Substitutions in an antibody against D-alanine--poly(Phosphoribitol) ligase subunit 2

The target is bacterial D-alanine--poly(Phosphoribitol) ligase subunit 2: MIPEEIIRNHIAKNILFNDKGYPYSDEASFVEEGIIDSMNVMEMILFVEENFGIEVADEEIIPDNFNSVRKMADYIRRKAPVTVG

The starting antibody Fv, with heavy (HC) and light (LC) chains each numbered sequentially: VH: QVQLPESGPRLVKPSETLSLTCSVSGESITTKLRLWTWIRQHPGKGLEWIGNISRTGRTFYSPSLKTRLTISIDTSKNQFYLRLNSATAADTAVYYCARGHDPFSGSLNGLHGLDVWGQGTTVTVSS VL: DIVMTQSPLSLPVTPGEPASISCRSSQSLLDKYGDNYLDWYLQKPGQSPQLLIYLASNRASGVPDRFSGSGSGTYFTLKISRVEAEDVGVYYCMQGFELPATFGQGTKVEIK

Folding the sequences together gives this model.
């Protein structure tokens, strides 16, 4: 599955509690839409670290990297280890 | 439930060091994005930010106290500390520890959301 | 240092009526991502401060919906739609846009 699908499914299930899936565009701001509270974004960081096997540095926890599904997915792709074929 | 009790001597003599401990319970002091914060309140006055420390030991201090102030962290004890050298009567206050948060902006020079506070401890600096 | 100015400094209220407190900063608290680094705190008599509103408009966990925050840049407002007796105390705004974090002088809300 692509990172966007994994992120959408996590948010729909564990944050929105929405059986019908993630109802926003991948570009929608988490903070503006009330999807993620700016004080509790840490839960999303832990999810990313666990599910994608990456370490997120404190200075990388910024809206450019984490304030939408697209931004998180792009961040994950930049940080993911090179896949060995 | 996260709690932040303060502890330390309530009476400090002038020129001595004011030393306080904040014990964090209910979560790890190494939780990401936390800024472990000291705030004080002089008798009958408002709130004054003293400084904060991150889980990795990054500190910021109030400029007015910076030359006398040390904030430190001990992750193995889940505690952080306030040390204010050369105490004077002007340091008499209620001291609070509080949990704050790094800005979600990449700035290392900010603070928001002081969402858990200790009960406060009164420190009197007097002969 | 960013100076925070609250108005009014004293606010007598009648329970059931609305109340409003303003806070002005000496420079903008708005970051490049659209967040305003302005919090509101309540210190009830004999208690530690408690967070009410963070980042100008977000209610903290457990805070009743009669509390709301608004504003941007240099001017911010805390509103209580229907004041209750338990709402008495001193209200503080705080900026955390740049350290040192600074508080307003406080607004004392009391039953008249």
């Amino acid at each position: 599955m692509i990172p966007e699908e994994i992120i959408r499914n996590h948010i729909a299930k564990n944050i929105l509690f929405n059986d019908k899936g993630y109802p926003y565009s991948d570009e929608a701001s988490f903070v503006e839409e009330g999807i993620i509270d700016s004080m509790n974004v840490m839960e999303m960081i832990l999810f990313v670290e666990e599910n994608f096997g990456i370490e997120v540095a404190d200075e990388e926890i910024i809206p450019d990297n984490f304030n939408s599904v697209r931004k998180m997915a792009d961040y994950i792709r930049r940080k993911a280890p090179v896949t060995v074929g | 439930q996260v709690q932040l009790p303060e502890s330390g001597p309530r009476l400090v003599k002038p020129s001595e060091t004011l030393s306080l401990t904040c014990s964090v319970s209910g979560e790890s002091i190494t939780t990401k994005l936390r800024l472990w914060t000291w705030i004080r309140q002089h008798p009958g006055k408002g709130l004054e930010w003293i400084g904060n420390i991150s889980r990795t030991g990054r500190t910021f201090y109030s400029p007015s106290l910076k030359t006398r102030l040390t904030i430190s962290i001990d992750t193995s004890k889940n505690q952080f500390y306030l040390r204010l050298n050369s105490a004077t009567a002007a340091d008499t206050a209620v001291y609070y520890c509080a949990r704050g948060h790094d800005p979600f902006s990449g700035s290392l020079n900010g603070l928001h959301g002081l969402d858990v506070w200790g009960q406060g401890t009164t420190v009197t600096v007097s002969s | 240092d960013i100076v925070m100015t609250q108005s009014p400094l004293s606010l007598p209220v009648t329970p059931g009526e609305p109340a409003s407190i303003s806070c002005r900063s000496s420079q903008s608290l708005l970051d490049k991502y659209g967040d305003n680094y302005l919090d509101w705190y309540l210190q009830k008599p004999g208690q530690s401060p408690q967070l009410l509103i963070y980042l100008a408009s977000n209610r903290a966990s457990g805070v009743p919906d009669r509390f709301s925050g608004s504003g941007s840049g240099t001017y911010f407002t805390l509103k209580i739609s229907r004041v209750e007796a338990e709402d008495v105390g001193v209200y503080y705004c705080m900026q955390g846009f740049e350290l040192p974090a600074t508080f307003g002088q406080g607004t004392k809300v009391e039953i008249k």

All structures and binding outcomes here are computational predictions, not experimental measurements.

What does LC Y33G + L55F do? LC Tyr33, in CDR-L1, packs against the target's Pro63 and Asp64 and hydrogen-bonds to the latter, while LC Leu55, in CDR-L2, grazes target Ser38.

Result: The modelled interface deteriorates sharply, and no reliable pose emerges. Glycine cannot replace the tyrosine's contacts, though the bulkier LC Phe55 may also be responsible.

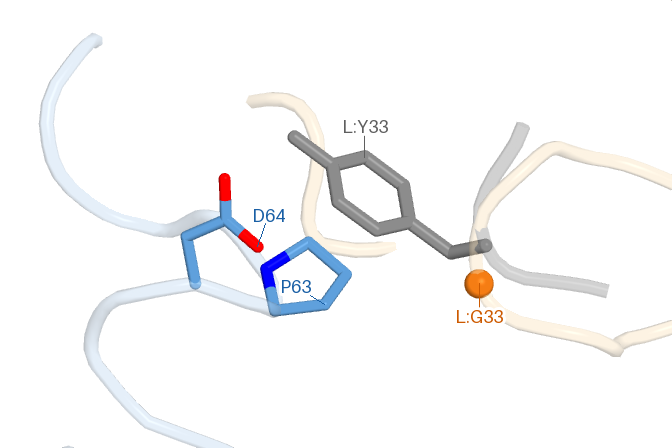
LC Y33G near target Pro63 and Asp64, with the old side chain gray, the new one orange and target residues blue. Throughout, dashed lines are the polar contacts of just the one model drawn; only those that persist from model to model count as bonds in the text.

How does HC G106N + LC A60W compare? HC Gly106, in CDR-H3, only brushes target Glu59, Ile61 and Ile62. LC Ala60, in CDR-L2, has no consistent contact.

Result: The modelled interaction gets stronger, and this becomes the working design. HC Asn106 hydrogen-bonds to target Asp64, including its backbone, and LC Trp60 rests against target Met39. An amide suits a carboxylate and a ring suits methionine, so either could contribute.

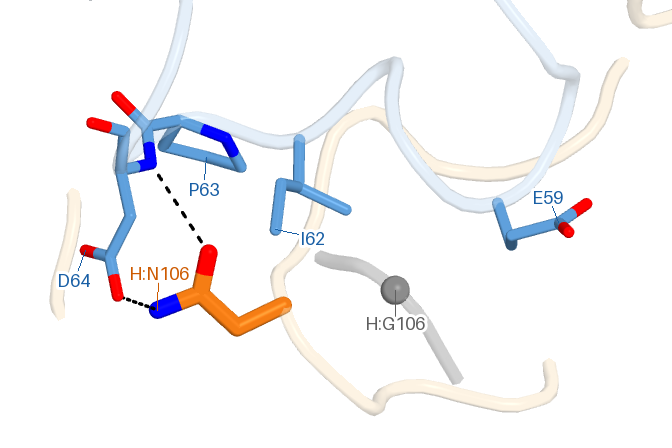
HC G106N with target Glu59, Ile62, Pro63 and Asp64.

What happens with HC L33W + F104R? HC Leu33, in CDR-H1, touches target Ile61. HC Phe104, in CDR-H3, sits among the target's Val31, Ile36, Ser38, Val41, Ile61, Ile62, Pro63 and Phe66.

Result: The pair is strongly disfavored by the calculation, which cannot place the antibody with confidence. Burying a charge in that largely hydrophobic pocket is probably costly, and the tryptophan may add crowding.

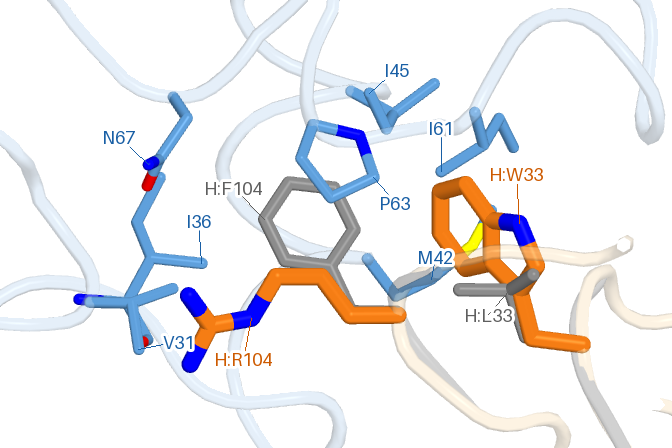
HC L33W + F104R laid onto the earlier pose, with target Val31, Ile36, Met42, Ile61 and Pro63.

What about HC R55S + D115E + LC Y33F? HC Arg55, in CDR-H2, forms a salt bridge with target Asp58, and HC Asp115 lies against target Met39. LC Tyr33 now leans on target Val31 and Pro63.

Result: By the model, this variant is far less likely to bind. LC Phe33 keeps the ring contacts, but the salt bridge is gone, HC Glu115 hardly reaches Met39, and LC Tyr54 stops packing on target Asp37. These losses seem to outweigh a new hydrogen bond from HC His101 to the backbone of target Ser38.

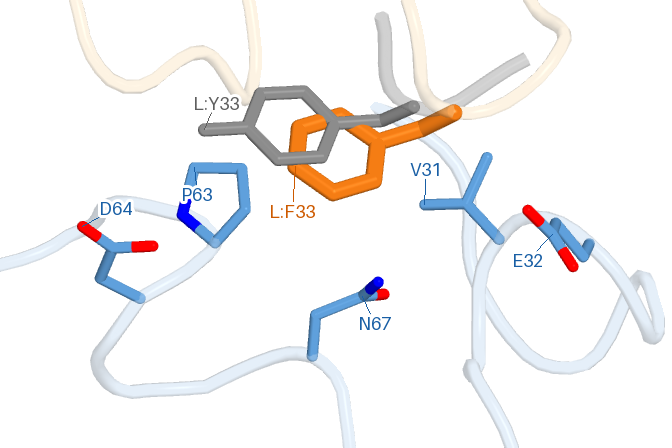
LC Y33F with target Val31, Pro63 and Asp64.

Where does HC N106A + H112N + LC W60A lead? HC Asn106 bonds to target Asp64, HC His112 bonds to target Ser38 and touches Met39, and LC Trp60 also covers that methionine.

Result: The modelled interaction gets weaker. HC Asn112 retains the Ser38 bond, but neither alanine holds its predecessor's partner. Giving up both recently gained contacts is the likely cost.

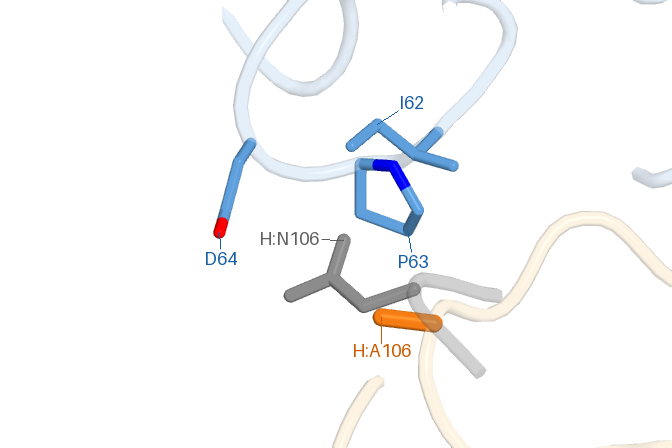
HC N106A with target Ile62, Pro63 and Asp64.

How does HC N106Y + LC L55I fare? HC Asn106 is hydrogen-bonded to target Asp64, whereas LC Leu55 only skims target Asp37 and Ser38.

Result: The calculation disfavors it. Neither new residue keeps a steady contact. The asparagine had more to lose, which suggests that a large ring is a poor replacement for its compact amide.

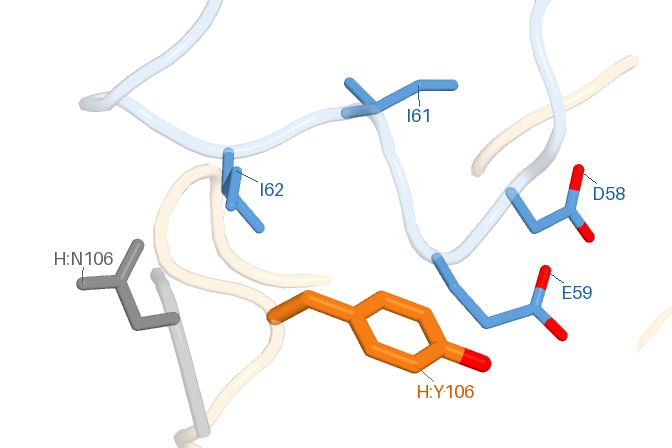
HC N106Y, with the old binder laid onto the new pose, near target Asp58, Glu59, Ile61 and Ile62.

What does HC F104Y do alone? It adds a hydroxyl to the ring that occupies the target pocket lined by Val31, Ile36, Val41 and Phe66.

Result: The modelled interface deteriorates markedly. HC Tyr104 loses target Ile36 and Phe66, and nearby HC Asn106 loses its bond to the backbone of target Asp64. The pocket apparently accommodates the extra polar group poorly.

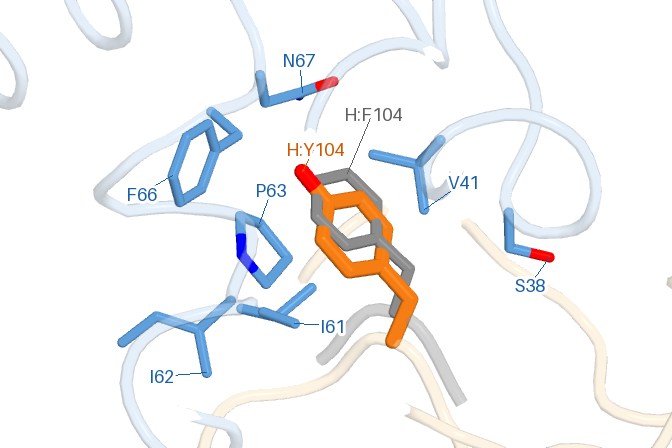
HC F104Y with target Val41, Ile61, Ile62, Pro63 and Phe66.

And next door, what of HC S105N? HC Ser105 makes only glancing contact with target Ile62 and Pro63.

Result: The calculation favors it, and it joins the working design. HC Asn105 itself scarcely touches Pro63. HC Lys32 and HC Asn106 gain packing on target Ile61 and Ile62 respectively but lose hydrogen bonds, so the contacts offer no clear explanation.

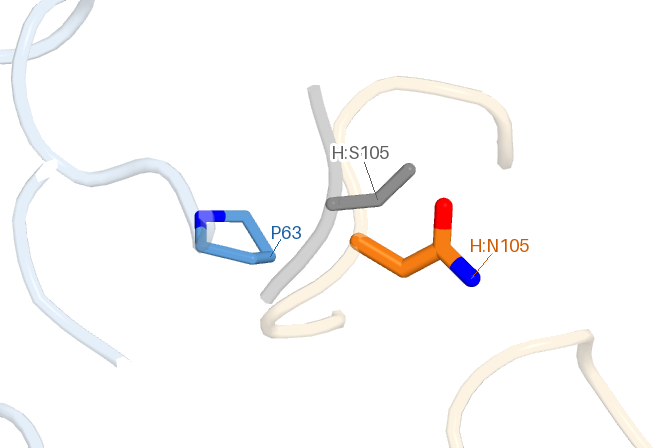
HC S105N beside target Pro63.

What follows from HC D102T + LC Y33R + D35S? HC Asp102 grazes target Ser38, LC Tyr33 rests on target Val31 and Pro63, and LC Asp35 brushes that valine.

Result: The design is more likely to bind, by the model, and all three substitutions carry forward. The new residues touch what the old ones did. Meanwhile HC Lys32 gains a salt bridge with target Asp58 and recovers a bond to the backbone of target Val56, and HC Phe104 reaches target Asn67. Removing two negative charges and adding a positive one plausibly suits this acidic surface, though no substitution is isolated.

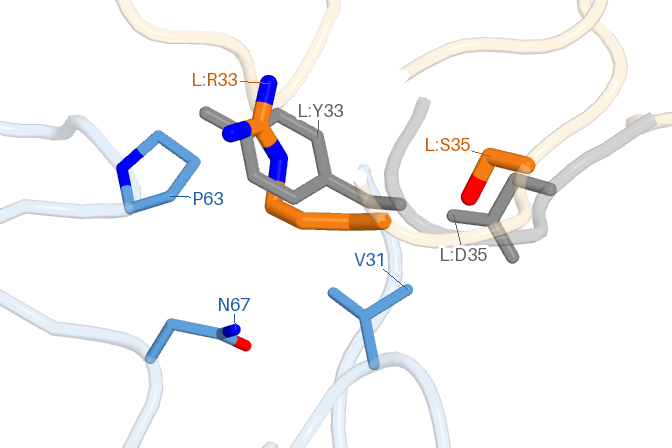
LC Y33R + D35S with target Val31, Pro63 and Asn67.

What is the effect of HC H101R + P103V + N105S? Within CDR-H3, His101 packs against target Met39, Pro103 skims target Ser38, and Asn105 skims target Ile62 and Pro63.

Result: The modelled interaction gets much weaker. HC Arg101 still meets Met39, but HC Phe104 loses target Ile36 and HC His112 lets go of Ser38. Removing the proline may loosen the loop, and reverting position 105 undoes an earlier gain.

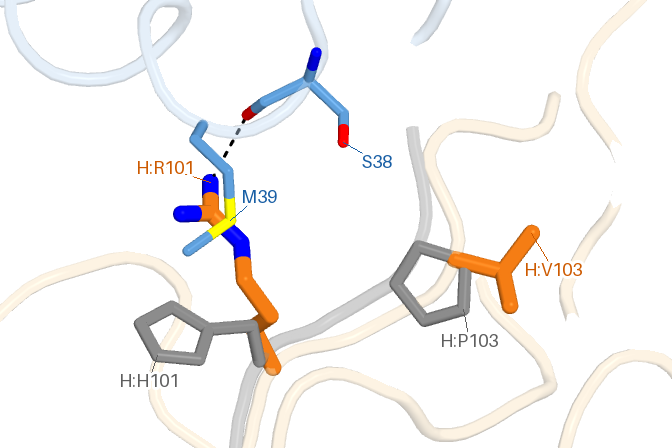
HC H101R + P103V with target Ser38 and Met39.

How does HC P103L + F104Y turn out? HC Pro103 lies at the edge of target Ser38, while HC Phe104 fills the pocket and bonds to that serine through its backbone.

Result: This is heavily disfavored by the calculation. HC Leu103 finds no steady partner, and HC Tyr104 loses the backbone bond along with target Ile36, Ile61, Phe66 and Asn67. Tyrosine was already costly alone, so the leucine's share is unclear.

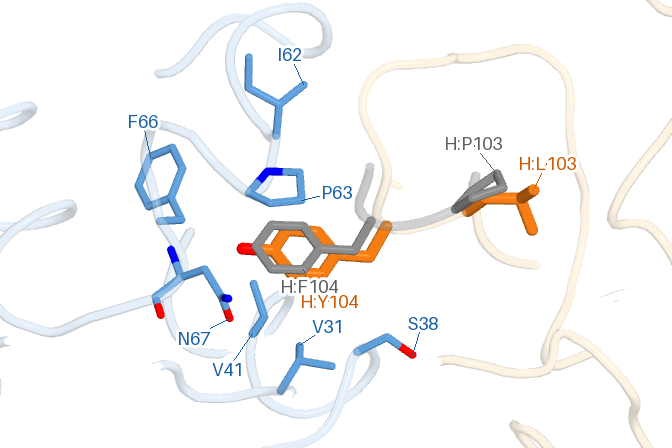
HC P103L + F104Y with target Val31, Ser38, Val41 and Phe66.

What comes of HC N105S + N106T + LC W60A? HC Asn105 is barely in contact, HC Asn106 is again hydrogen-bonded to target Asp64, and LC Trp60 lies on target Met39.

Result: The modelled interface deteriorates greatly. HC Thr106 misses Asp64, LC Ala60 misses Met39, and HC Leu108 comes away from target Glu59 and Ile62. Threonine is polar, but its shorter, branched side chain may lack the necessary reach.

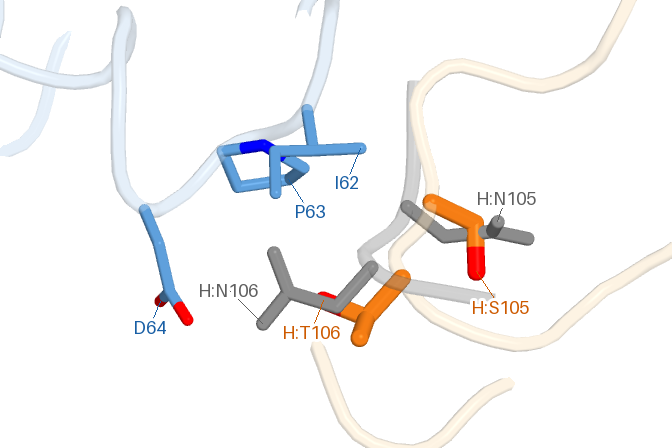
HC N105S + N106T with target Ile62, Pro63 and Asp64.

What about HC L33Y + T56L + F104N? HC Leu33 contacts target Met42 and Ile61, HC Thr56 just reaches target Asp58, and HC Phe104 sits in its pocket.

Result: The model makes binding far less likely and settles on no dependable pose. A small polar asparagine would leave the pocket underfilled, although the other substitutions may contribute.

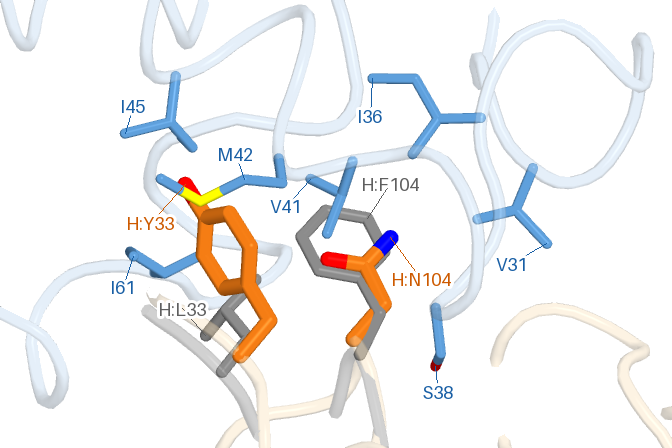
HC L33Y + F104N laid onto the earlier pose, with target Val31, Ile36, Val41, Met42 and Ile61.

What does HC G113K + LC R33K change? HC Gly113 grazes target Met39, and LC Arg33 packs along target Val31 and Pro63.

Result: The modelled interaction weakens. LC Lys33 keeps that packing and HC Lys113 adds little, while HC His101 loses Met39 and HC Lys32 loses its bridge to target Asp58. A long side chain replacing glycine may disturb CDR-H3. Extra positive charge is evidently no guarantee of a gain.

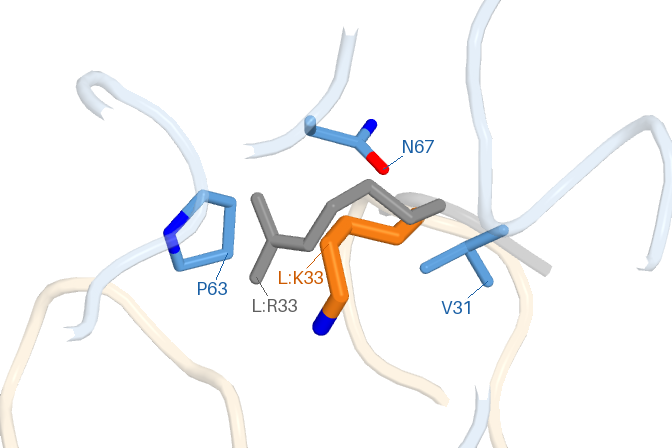
LC R33K with target Val31, Pro63 and Asn67.

How does HC F104L + LC Y54S compare? HC Phe104 occupies the pocket, and framework residue LC Tyr54 hydrogen-bonds to target Asp37 while packing against it and Met39.

Result: The calculation strongly disfavors the pair and yields no trustworthy pose. Leucine is hydrophobic but smaller than phenylalanine, and serine lacks tyrosine's reach. Either loss could be decisive.

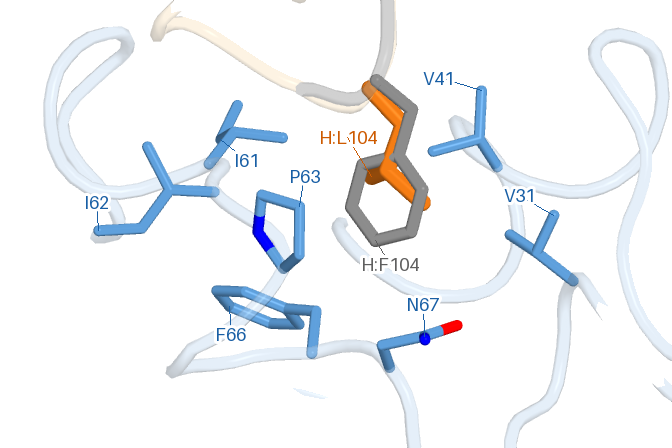
HC F104L with target Val31, Val41, Ile61 and Phe66.

What happens with HC H112N + LC W60M? HC His112 bonds to target Ser38 and shares target Met39 with LC Trp60.

Result: The modelled interface improves, and both substitutions enter the working design. HC Asn112 keeps Ser38, LC Met60 keeps Met39, and HC Thr31 regains contact with target Met42. Smaller side chains may let the partners settle together more easily. H112N also appeared in an earlier disfavored step, which points to the two alanines as the problem there.

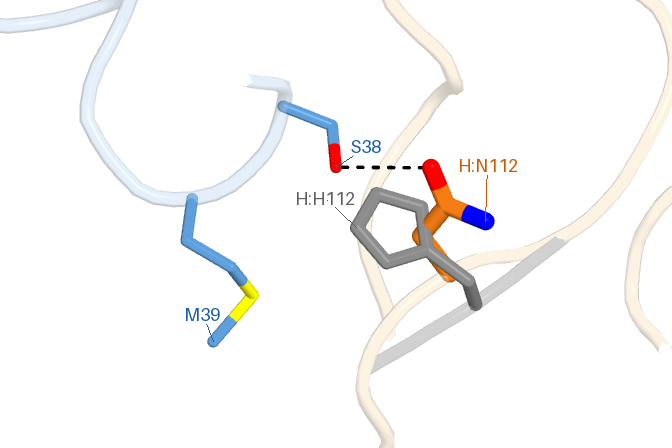
HC H112N with target Ser38 and Met39.

Where does HC R55K + LC L55I leave things? HC Arg55 pairs with target Asp58, and LC Leu55 now rests on target Asp37.

Result: The modelled interaction is about the same, so the working design stays. HC Lys55 preserves the salt bridge, suggesting that either positive residue can serve. LC Ile55 loosens from Asp37, and HC Lys32 loses its Asp58 bridge as HC Leu33 gains contact there.

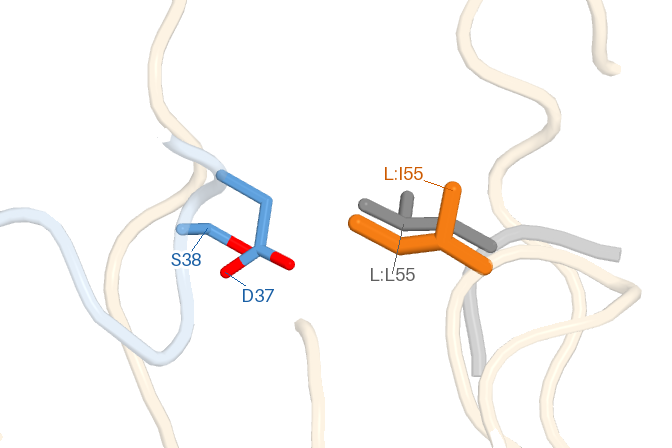
LC L55I with target Asp37 and Ser38.

The best design overall carries HC D102T + S105N + G106N + H112N and LC Y33R + D35S + A60M. It has a confidently modelled interface and is predicted to bind far better than the start: VH: QVQLPESGPRLVKPSETLSLTCSVSGESITTKLRLWTWIRQHPGKGLEWIGNISRTGRTFYSPSLKTRLTISIDTSKNQFYLRLNSATAADTAVYYCARGHTPFNNSLNGLNGLDVWGQGTTVTVSS VL: DIVMTQSPLSLPVTPGEPASISCRSSQSLLDKRGSNYLDWYLQKPGQSPQLLIYLASNRMSGVPDRFSGSGSGTYFTLKISRVEAEDVGVYYCMQGFELPATFGQGTKVEIK

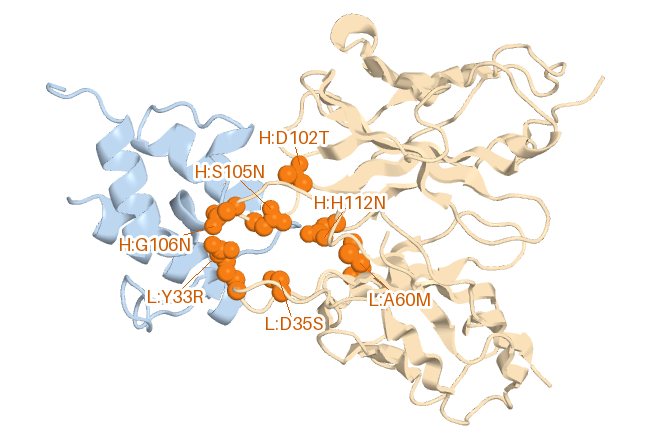
The final complex, with the target pale blue, the binder pale orange and side chains that differ from the start as orange spheres.

Above all, the predictions favor phenylalanine at HC 104, in the target pocket formed by Val31, Ile36, Val41, Ile61, Ile62, Pro63 and Phe66. Every variant replacing it fares far worse, although only tyrosine is tried alone. Around it, they favor asparagines at HC 106 and 112 for hydrogen bonds to target Asp64 and Ser38, and another at HC 105 for reasons the contacts leave open.

The target's acidic residues are met by positive side chains: HC Lys32 for Glu49 and Asp58, arginine or lysine at HC 55 for Asp58, and LC Arg33, which bridges to Asp64 in the final model. Target Met39 is covered by HC His101, HC Asp115, LC Tyr54 and a sizeable hydrophobic residue at LC 60, with the tyrosine also bonding to target Asp37. HC Leu33 packs against target Met42 and Ile61.

The predictions argue against polar or charged groups in the phenylalanine pocket. With less certainty, because the substitutions come in combination, they also argue against replacing HC Pro103, Asn106 or Gly113, and against very small residues at HC 55 or LC 33, 54 and 60.